User: The target is a DUF2795 domain-containing protein from Saccharopolyspora: MSGPPRGELLRLLSGVDYPATKQQIHEKLVAQGAPPACLAALEDLPEGTYVEPDTALQAIPYQSG

The starting antibody Fv, numbered sequentially along each chain, is: VH: EVQLVQSGAEVKKPGSSVKVSCKASGGSFSSDAFSWVRQAPGQGLEWMGGIRPVFGTTNYAQKFQGRVTITADESTSTAYMELSSLRSEDTAVYYCARKEISSPNFGRYSWGQGTLVTVSS VL: NFMLTQPHSVSESPGKTVTISCTRSSGNIGGYSVYWYQQRPGSAPTTVIYRNSYRPSGVPDRFSGSIDSSSNSASLTISGLKTEDEADYYCQSSDTSGNVRVFGGGTKLTVL

Computed backbone of the complex, before any changes:
Amino acid sequence: MSGPPRGELLRLLSGVDYPATKQQIHEKLVAQGAPPACLAALEDLPEGTYVEPDTALQAIPYQSG
Amino acid sequence: EVQLVQSGAEVKKPGSSVKVSCKASGGSFSSDAFSWVRQAPGQGLEWMGGIRPVFGTTNYAQKFQGRVTITADESTSTAYMELSSLRSEDTAVYYCARKEISSPNFGRYSWGQGTLVTVSS
Amino acid sequence: NFMLTQPHSVSESPGKTVTISCTRSSGNIGGYSVYWYQQRPGSAPTTVIYRNSYRPSGVPDRFSGSIDSSSNSASLTISGLKTEDEADYYCQSSDTSGNVRVFGGGTKLTVL
Repeated sequence: MSGPPRGELLRLLSGVDYPATKQQIHEKLVAQGAPPACLAALEDLPEGTYVEPDTALQAIPYQSG
Repeated sequence: EVQLVQSGAEVKKPGSSVKVSCKASGGSFSSDAFSWVRQAPGQGLEWMGGIRPVFGTTNYAQKFQGRVTITADESTSTAYMELSSLRSEDTAVYYCARKEISSPNFGRYSWGQGTLVTVSS
Repeated sequence: NFMLTQPHSVSESPGKTVTISCTRSSGNIGGYSVYWYQQRPGSAPTTVIYRNSYRPSGVPDRFSGSIDSSSNSASLTISGLKTEDEADYYCQSSDTSGNVRVFGGGTKLTVL
């Protein structure tokens, strides 16, 4: 299985102030000290505004090259 | 500031292989994504494949599946693309491109200078 | 899986505004980040827009990117055209999983 554990992603996403855009989520995860793999996984989040952590997590596909 | 420096031009015979290197500096090599893109003379940009070193994953365009191998060496911060069974239509400039994950340039691509590969008998 | 279609060429006078379109053949364009690259003759591409509408530092604010869901297209808009903007412009996007990257065919911008 490639990519960070989904539970870790959810924990980090839960610290974001929603509603949040992809850019705002990225900025918050950086501020929270997210591991590089989690920031790399976030790159695959579609552009848009997200209203809660679970919806954002579901929008991040499992990682591929 | 990230920079990408590619290996020099190559002249190859049909049926042989070429391996192009892309030395990255700056940023975080392992977390960034690296793509290989080629451009035949007078033609547009064509994606060949990519690698995400932190995940250890590769992905290839269908057209090149079976002929292209993309690798990364984290100890030297270098990505490689090897194309086998070369044909004359593989004559092109080969670029590496790096998608940055670090702020403030989250998601931006930086490009190498290109490597001309000429395939002729 | 999908194609990105750009006009082959566009032209406009210095000081004016040009818009280059990039239409996605399938899937919602808004769901996949769009990138725009400028390539002058003999040079490597450089990024002018990433993730739909962001500009790298050093790219003038007269370059802008947008998405139109109703036409399933992205646009690169260059205002205040300068002769140095004369170049080929490519859009790029990906499929649902991010596994496949696709470039548009490119648009030759002439400033005259």

How does it sit?

Advisor: Every structure and outcome here is a model's prediction, not a laboratory measurement. Heavy-chain Phe106 rests against target Lys22, His26, Leu42 and Glu43, while heavy-chain Phe55 covers target Gly3, Pro4, Ala37, Ala40, Ala41 and Gln63. Heavy-chain Lys99, heavy-chain Arg52 and light-chain Arg51 form salt bridges with target Glu43, Asp44 and Glu47, respectively.

User: Heavy-chain F55N/S103L/G107H replaces that Phe55, a serine hydrogen-bonded to target His26, and a glycine grazing Glu43. Is binding enhanced?

Advisor: No, predicted binding is diminished, and no reliable pose emerges. Asparagine may suit the alanine-rich patch poorly, though any of the mutations could be responsible.

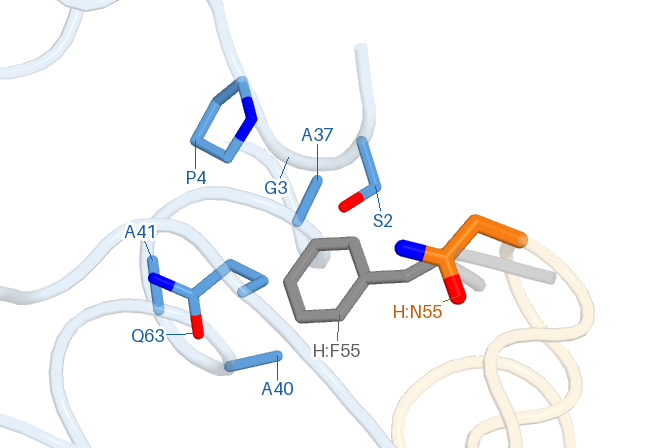
Heavy-chain F55N is overlaid on the earlier pose, with the old side chain gray, the new one orange, and target residues including Pro4, Ala37 and Ala40 blue. Only one of the repeated predictions is pictured each time, with dashes for its possible hydrogen bonds; the description keeps to bonds found in a majority of the models.

User: Heavy-chain N59H/I101Y with light-chain Y54H/N99Y changes residues touching target Gly65, His26/Leu39/Glu43, Gln23 and Ser64, respectively. Tighter, looser, or the same?

Advisor: Looser, by prediction. The variant cannot be placed with confidence, so contacts offer no explanation.

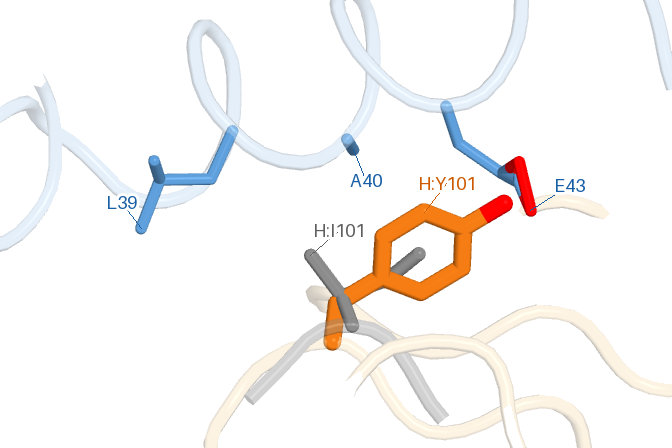
Heavy-chain I101Y is overlaid on the earlier pose beside target Leu39, Ala40 and Glu43.

User: Heavy-chain I101L/P104S with light-chain N99R replaces that same isoleucine, a proline without steady contact, and the asparagine bonded to target Ser64. Would you expect a looser hold?

Advisor: No, it is predicted to tighten, making this the running best. Heavy-chain Leu101 keeps the backbone hydrogen bond to target His26 and meets Ala40 and Glu43. Heavy-chain Ser104 and light-chain Arg99 only brush the target. Elsewhere, heavy-chain Val54 reaches target Pro36 and light-chain Arg101 pairs with target Glu43, so the loops may seat better together.

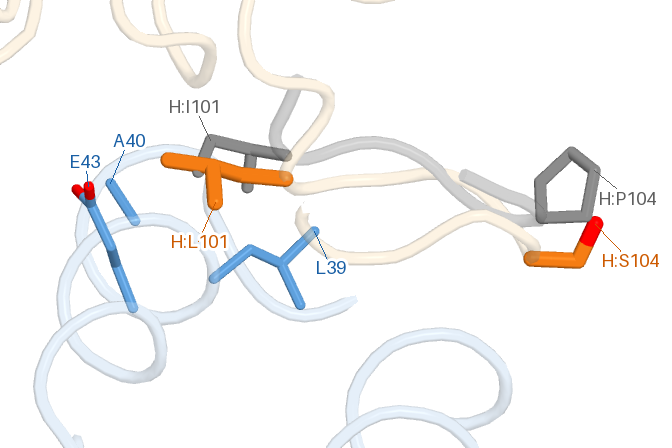
Heavy-chain I101L/P104S appears with target Leu39, Ala40 and Glu43.

User: Building on that, heavy-chain S31Y/F55R/K99G/F106L alters contacts with target Pro36, the alanine patch, Glu43 and the His26 area. Does it enhance binding?

Advisor: No, predicted binding is greatly diminished, with no dependable pose. Removing a salt bridge along with aromatic packing probably costs too much.

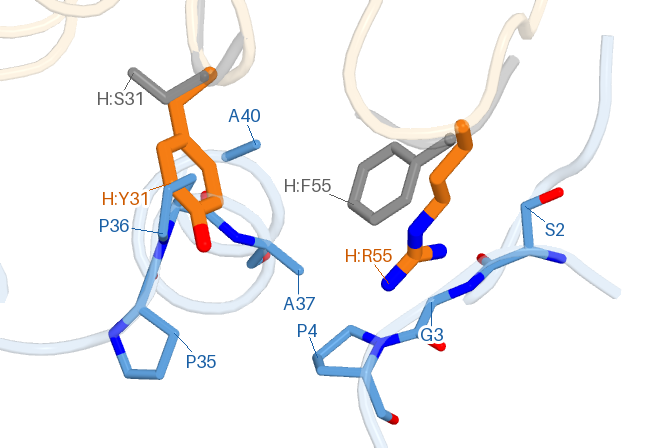
Heavy-chain S31Y/F55R is overlaid on the earlier pose near target Pro4, Pro36, Ala37 and Ala40.

User: Heavy-chain F106H with light-chain R51A changes the ring against target His26 and the arginine engaging target Lys22, Gln23 and Glu47. Your verdict?

Advisor: Far looser in the model, with placement uncertain. Any relief of repulsion near target Lys22 seems outweighed by the lost salt bridge, the more polar ring, or both.

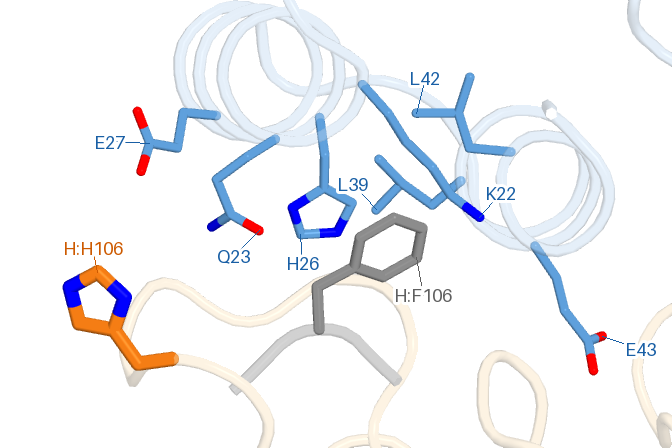
Heavy-chain F106H is overlaid on the earlier pose among target Lys22, His26, Leu42 and Glu43.

User: Heavy-chain R52Q/F106V replaces that ring and an arginine bonded to target Glu43, Asp44 and the Ala40 backbone. Should the hold loosen?

Advisor: Yes, the predicted hold loosens sharply, leaving no trustworthy pose. Glutamine lacks the charge, and valine probably cannot fill the ring's space.

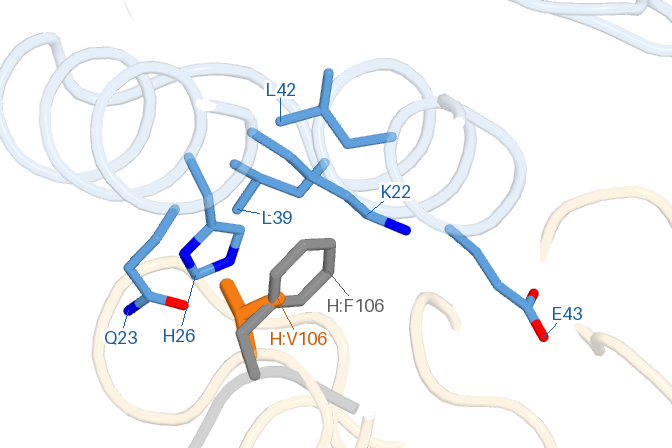
Heavy-chain F106V is overlaid on the earlier pose near target His26, Leu42 and Glu43.

User: Heavy-chain S103E/F106Y with light-chain Y54F/G98K changes a serine grazing target His26, the same ring, a tyrosine against target Gln23, and a glycine lacking steady contact. Is binding enhanced?

Advisor: No, computed binding falls steeply and the pose is unresolved. The added hydroxyl may fit badly, or the acidic target may repel glutamate.

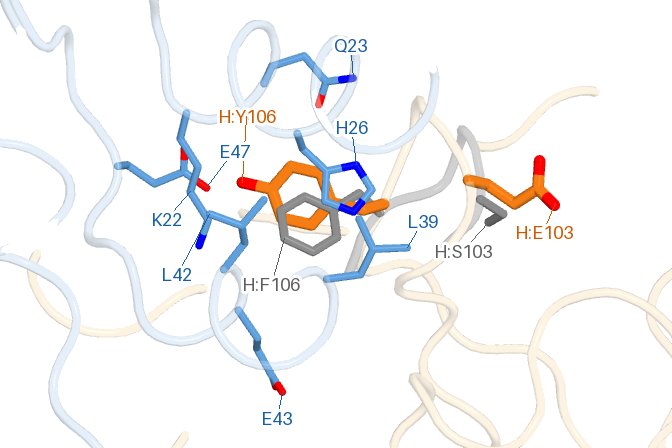
Heavy-chain S103E/F106Y appears with target Lys22, His26, Glu43 and Glu47.

User: Heavy-chain L101F/N105S with light-chain R99S replaces the leucine on target Ala40 and Glu43, an asparagine without steady contact, and the arginine brushing target Gln63 and Ser64. Tighter or looser?

Advisor: Much looser, as modelled, without a convincing pose. Both variants with an aromatic at heavy-chain 101 fare worse, hinting at limited room.

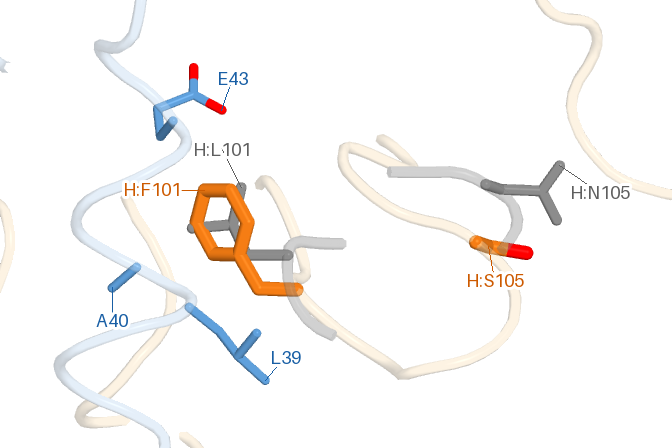
Heavy-chain L101F/N105S appears with target Leu39, Ala40 and Glu43.

User: Heavy-chain A33V/F106W enlarges an alanine skimming target Glu43 and the ring against His26. Would that loosen the hold?

Advisor: Yes, a large loss is predicted, with no settled pose. Tryptophan may be too bulky, although valine could also crowd the site.

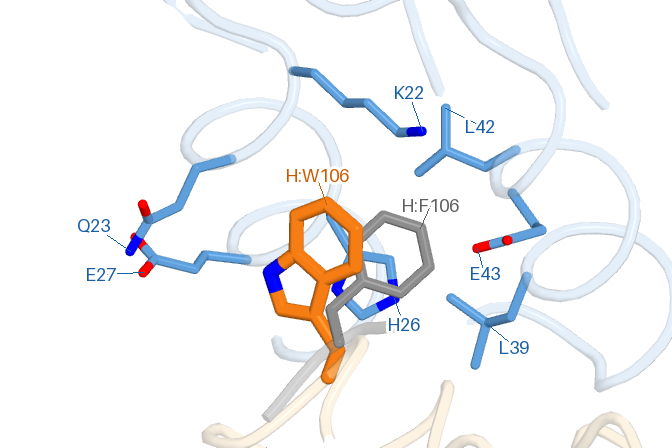
Heavy-chain F106W appears with target Lys22, His26, Glu27 and Glu43.

User: Heavy-chain S31Y/V54S/F106L changes the residues against target Pro36 and Ala37, plus that ring. Does binding improve?

Advisor: No, it is predicted to be much weaker, and placement is unreliable. Leucine may not reproduce the ring's flat face, while serine gives up nonpolar surface.

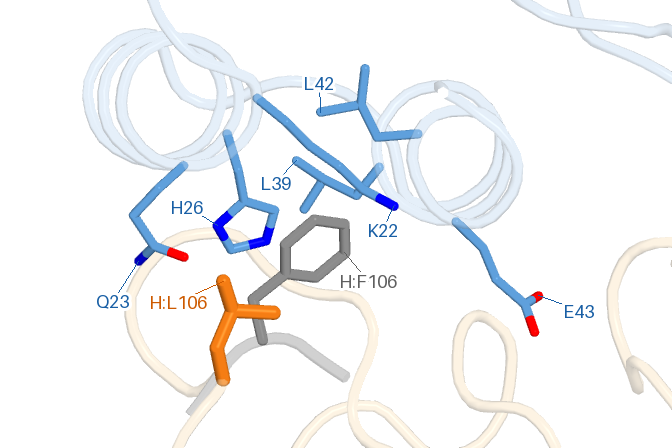
Heavy-chain F106L is overlaid on the earlier pose beside target Lys22, His26 and Leu42.

User: In heavy-chain F34Y/F55L, the first phenylalanine has no steady contact, while the second covers target Ser2, Gly3, Pro4, Ala37 and Ala40. Your verdict?

Advisor: Tighter, by prediction, and it becomes the running best. Heavy-chain Leu55 keeps only the target alanines, and Tyr34 makes no steady contact. Heavy-chain Ser31 loses its packing and Arg52 its bond to the target backbone. Leucine seems sufficient for the patch, but these contacts do not explain the gain.

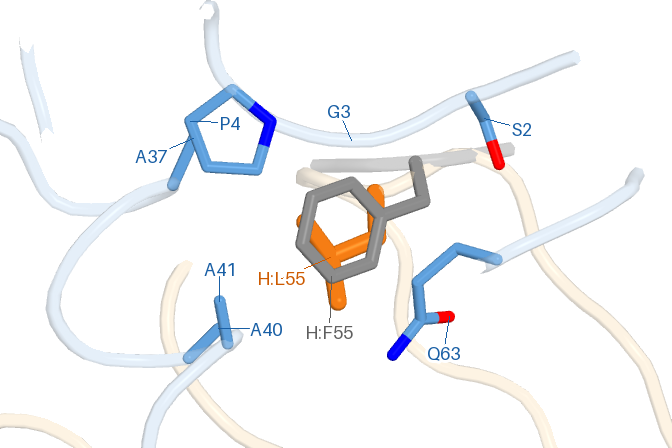
Heavy-chain F55L appears with target Pro4, Ala37 and Ala40.

User: Heavy-chain S103T/Y109D replaces the serine grazing target His26 and a tyrosine without steady contact. Do you expect loosening?

Advisor: No, the modelled hold tightens, and both mutations carry forward. Neither adds contacts itself. Heavy-chain Arg52 regains its backbone bond to target Ala40, while light-chain Arg51 loses packing and Arg101 its salt bridge, so the cause is unclear.

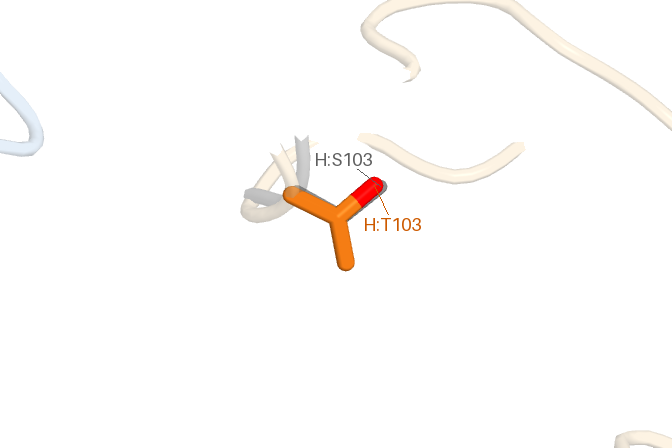
Heavy-chain S103T is shown with no target residue near enough to draw.

User: Heavy-chain S31N/N105L changes a serine now just brushing target Pro36 and an asparagine without steady contact. Is binding enhanced?

Advisor: No, predicted binding is diminished. Heavy-chain Asn31 settles against target Pro36, but heavy-chain Leu105 finds no steady partner and might disturb its loop.

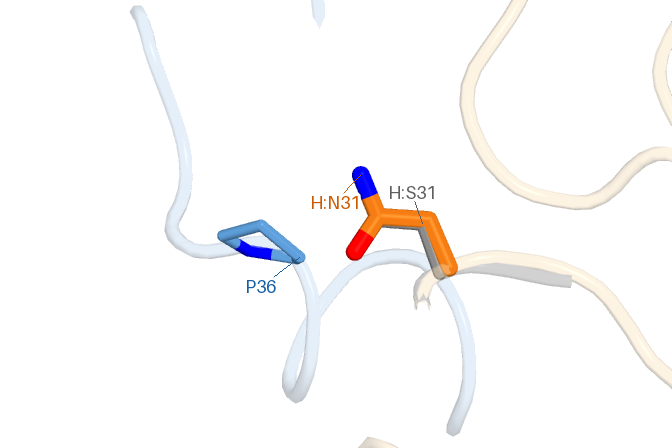
Heavy-chain S31N appears beside target Pro36.

User: Heavy-chain S31N now comes with light-chain G30K/Y32R/G98P. Those glycines graze target Glu47 and Asp44, and the tyrosine has no steady contact. Tighter, looser, or the same?

Advisor: Tighter in the prediction, giving a new running best. Heavy-chain Asn31 again meets target Pro36, while the new light-chain residues make no steady contact. Light-chain Thr96 now rests on target Asp44 and Pro61, and light-chain Arg99 trades a bond to the target Pro61 backbone for a Glu43 salt bridge. Heavy-chain Arg52 loses its backbone bond again. Proline may reshape the loop, and added positive charge may complement the acidic surface.

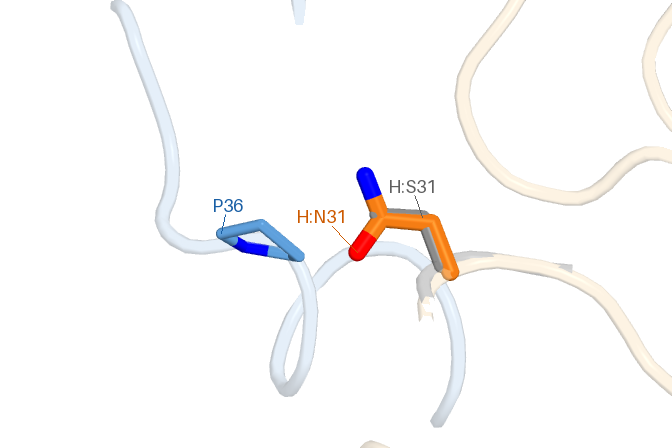
Heavy-chain S31N is shown in this variant with target Pro36.

User: Heavy-chain A33R/V54W/F106T alters contacts with target Glu43, Pro36/Ala37 and the His26 area, while light-chain G31L replaces a glycine backbone-bonded to target Glu47. Would the hold loosen?

Advisor: Yes, greatly, according to the model, and the pose shifts. Heavy-chain Arg33 pairs with target Glu43, but heavy-chain Trp54 and Thr106 keep only target Ala37 and His26, respectively. Light-chain Leu31 meets target Pro46. New contacts from heavy-chain 102–104 apparently cannot compensate as heavy-chain Arg52 and Leu55 leave target Asp44 and the alanines.

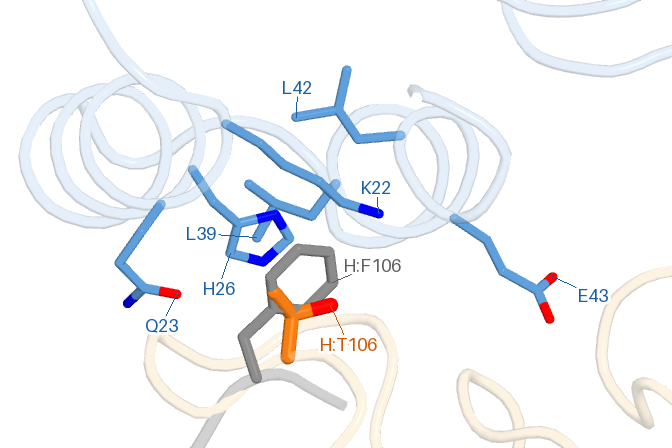
Heavy-chain F106T appears with target Lys22, His26, Leu42 and Glu43.

User: Which design is best overall?

Advisor: It carries heavy-chain S31N/F34Y/F55L/I101L/S103T/P104S/Y109D and light-chain G30K/Y32R/G98P/N99R, with a confident interface and far better predicted binding than the start: VH: EVQLVQSGAEVKKPGSSVKVSCKASGGSFSNDAYSWVRQAPGQGLEWMGGIRPVLGTTNYAQKFQGRVTITADESTSTAYMELSSLRSEDTAVYYCARKELSTSNFGRDSWGQGTLVTVSS VL: NFMLTQPHSVSESPGKTVTISCTRSSGNIKGRSVYWYQQRPGSAPTTVIYRNSYRPSGVPDRFSGSIDSSSNSASLTISGLKTEDEADYYCQSSDTSPRVRVFGGGTKLTVL

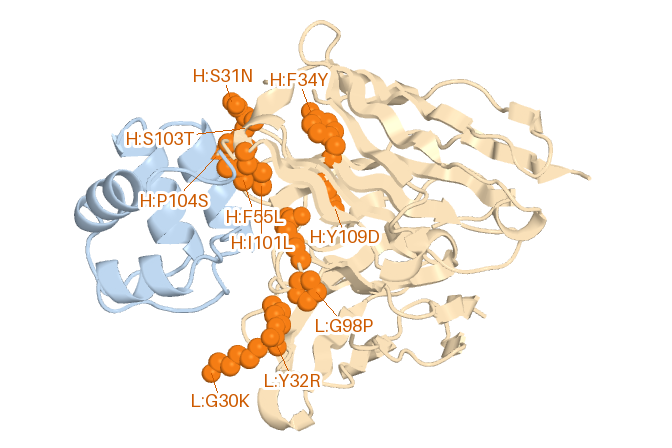
The final complex shows the target pale blue and the binder pale orange, with side chains that differ from the start as orange spheres.

User: What does this target want from a binder?

Advisor: The predictions favor positive charge facing its acidic residues: heavy-chain Arg52 and Lys99 and light-chain Arg99 and Arg101 around target Glu43 and Asp44, and light-chain Arg51 at target Glu47, supported by hydrogen bonds from light-chain Gly31 and Ser33. They also favor aliphatic side chains at heavy-chain 54, 55 and 101, over target Pro36, Ala37 and Ala40.

Phenylalanine looks best kept at heavy-chain 106, against target Lys22, His26, Leu42 and Glu43. Every variant replacing it, whether with something smaller, larger or more polar, fares far worse. The predictions also discourage aromatics at heavy-chain 101 and polar or charged residues at heavy-chain 55. Because the mutations always come in groups, each of these preferences is an inference.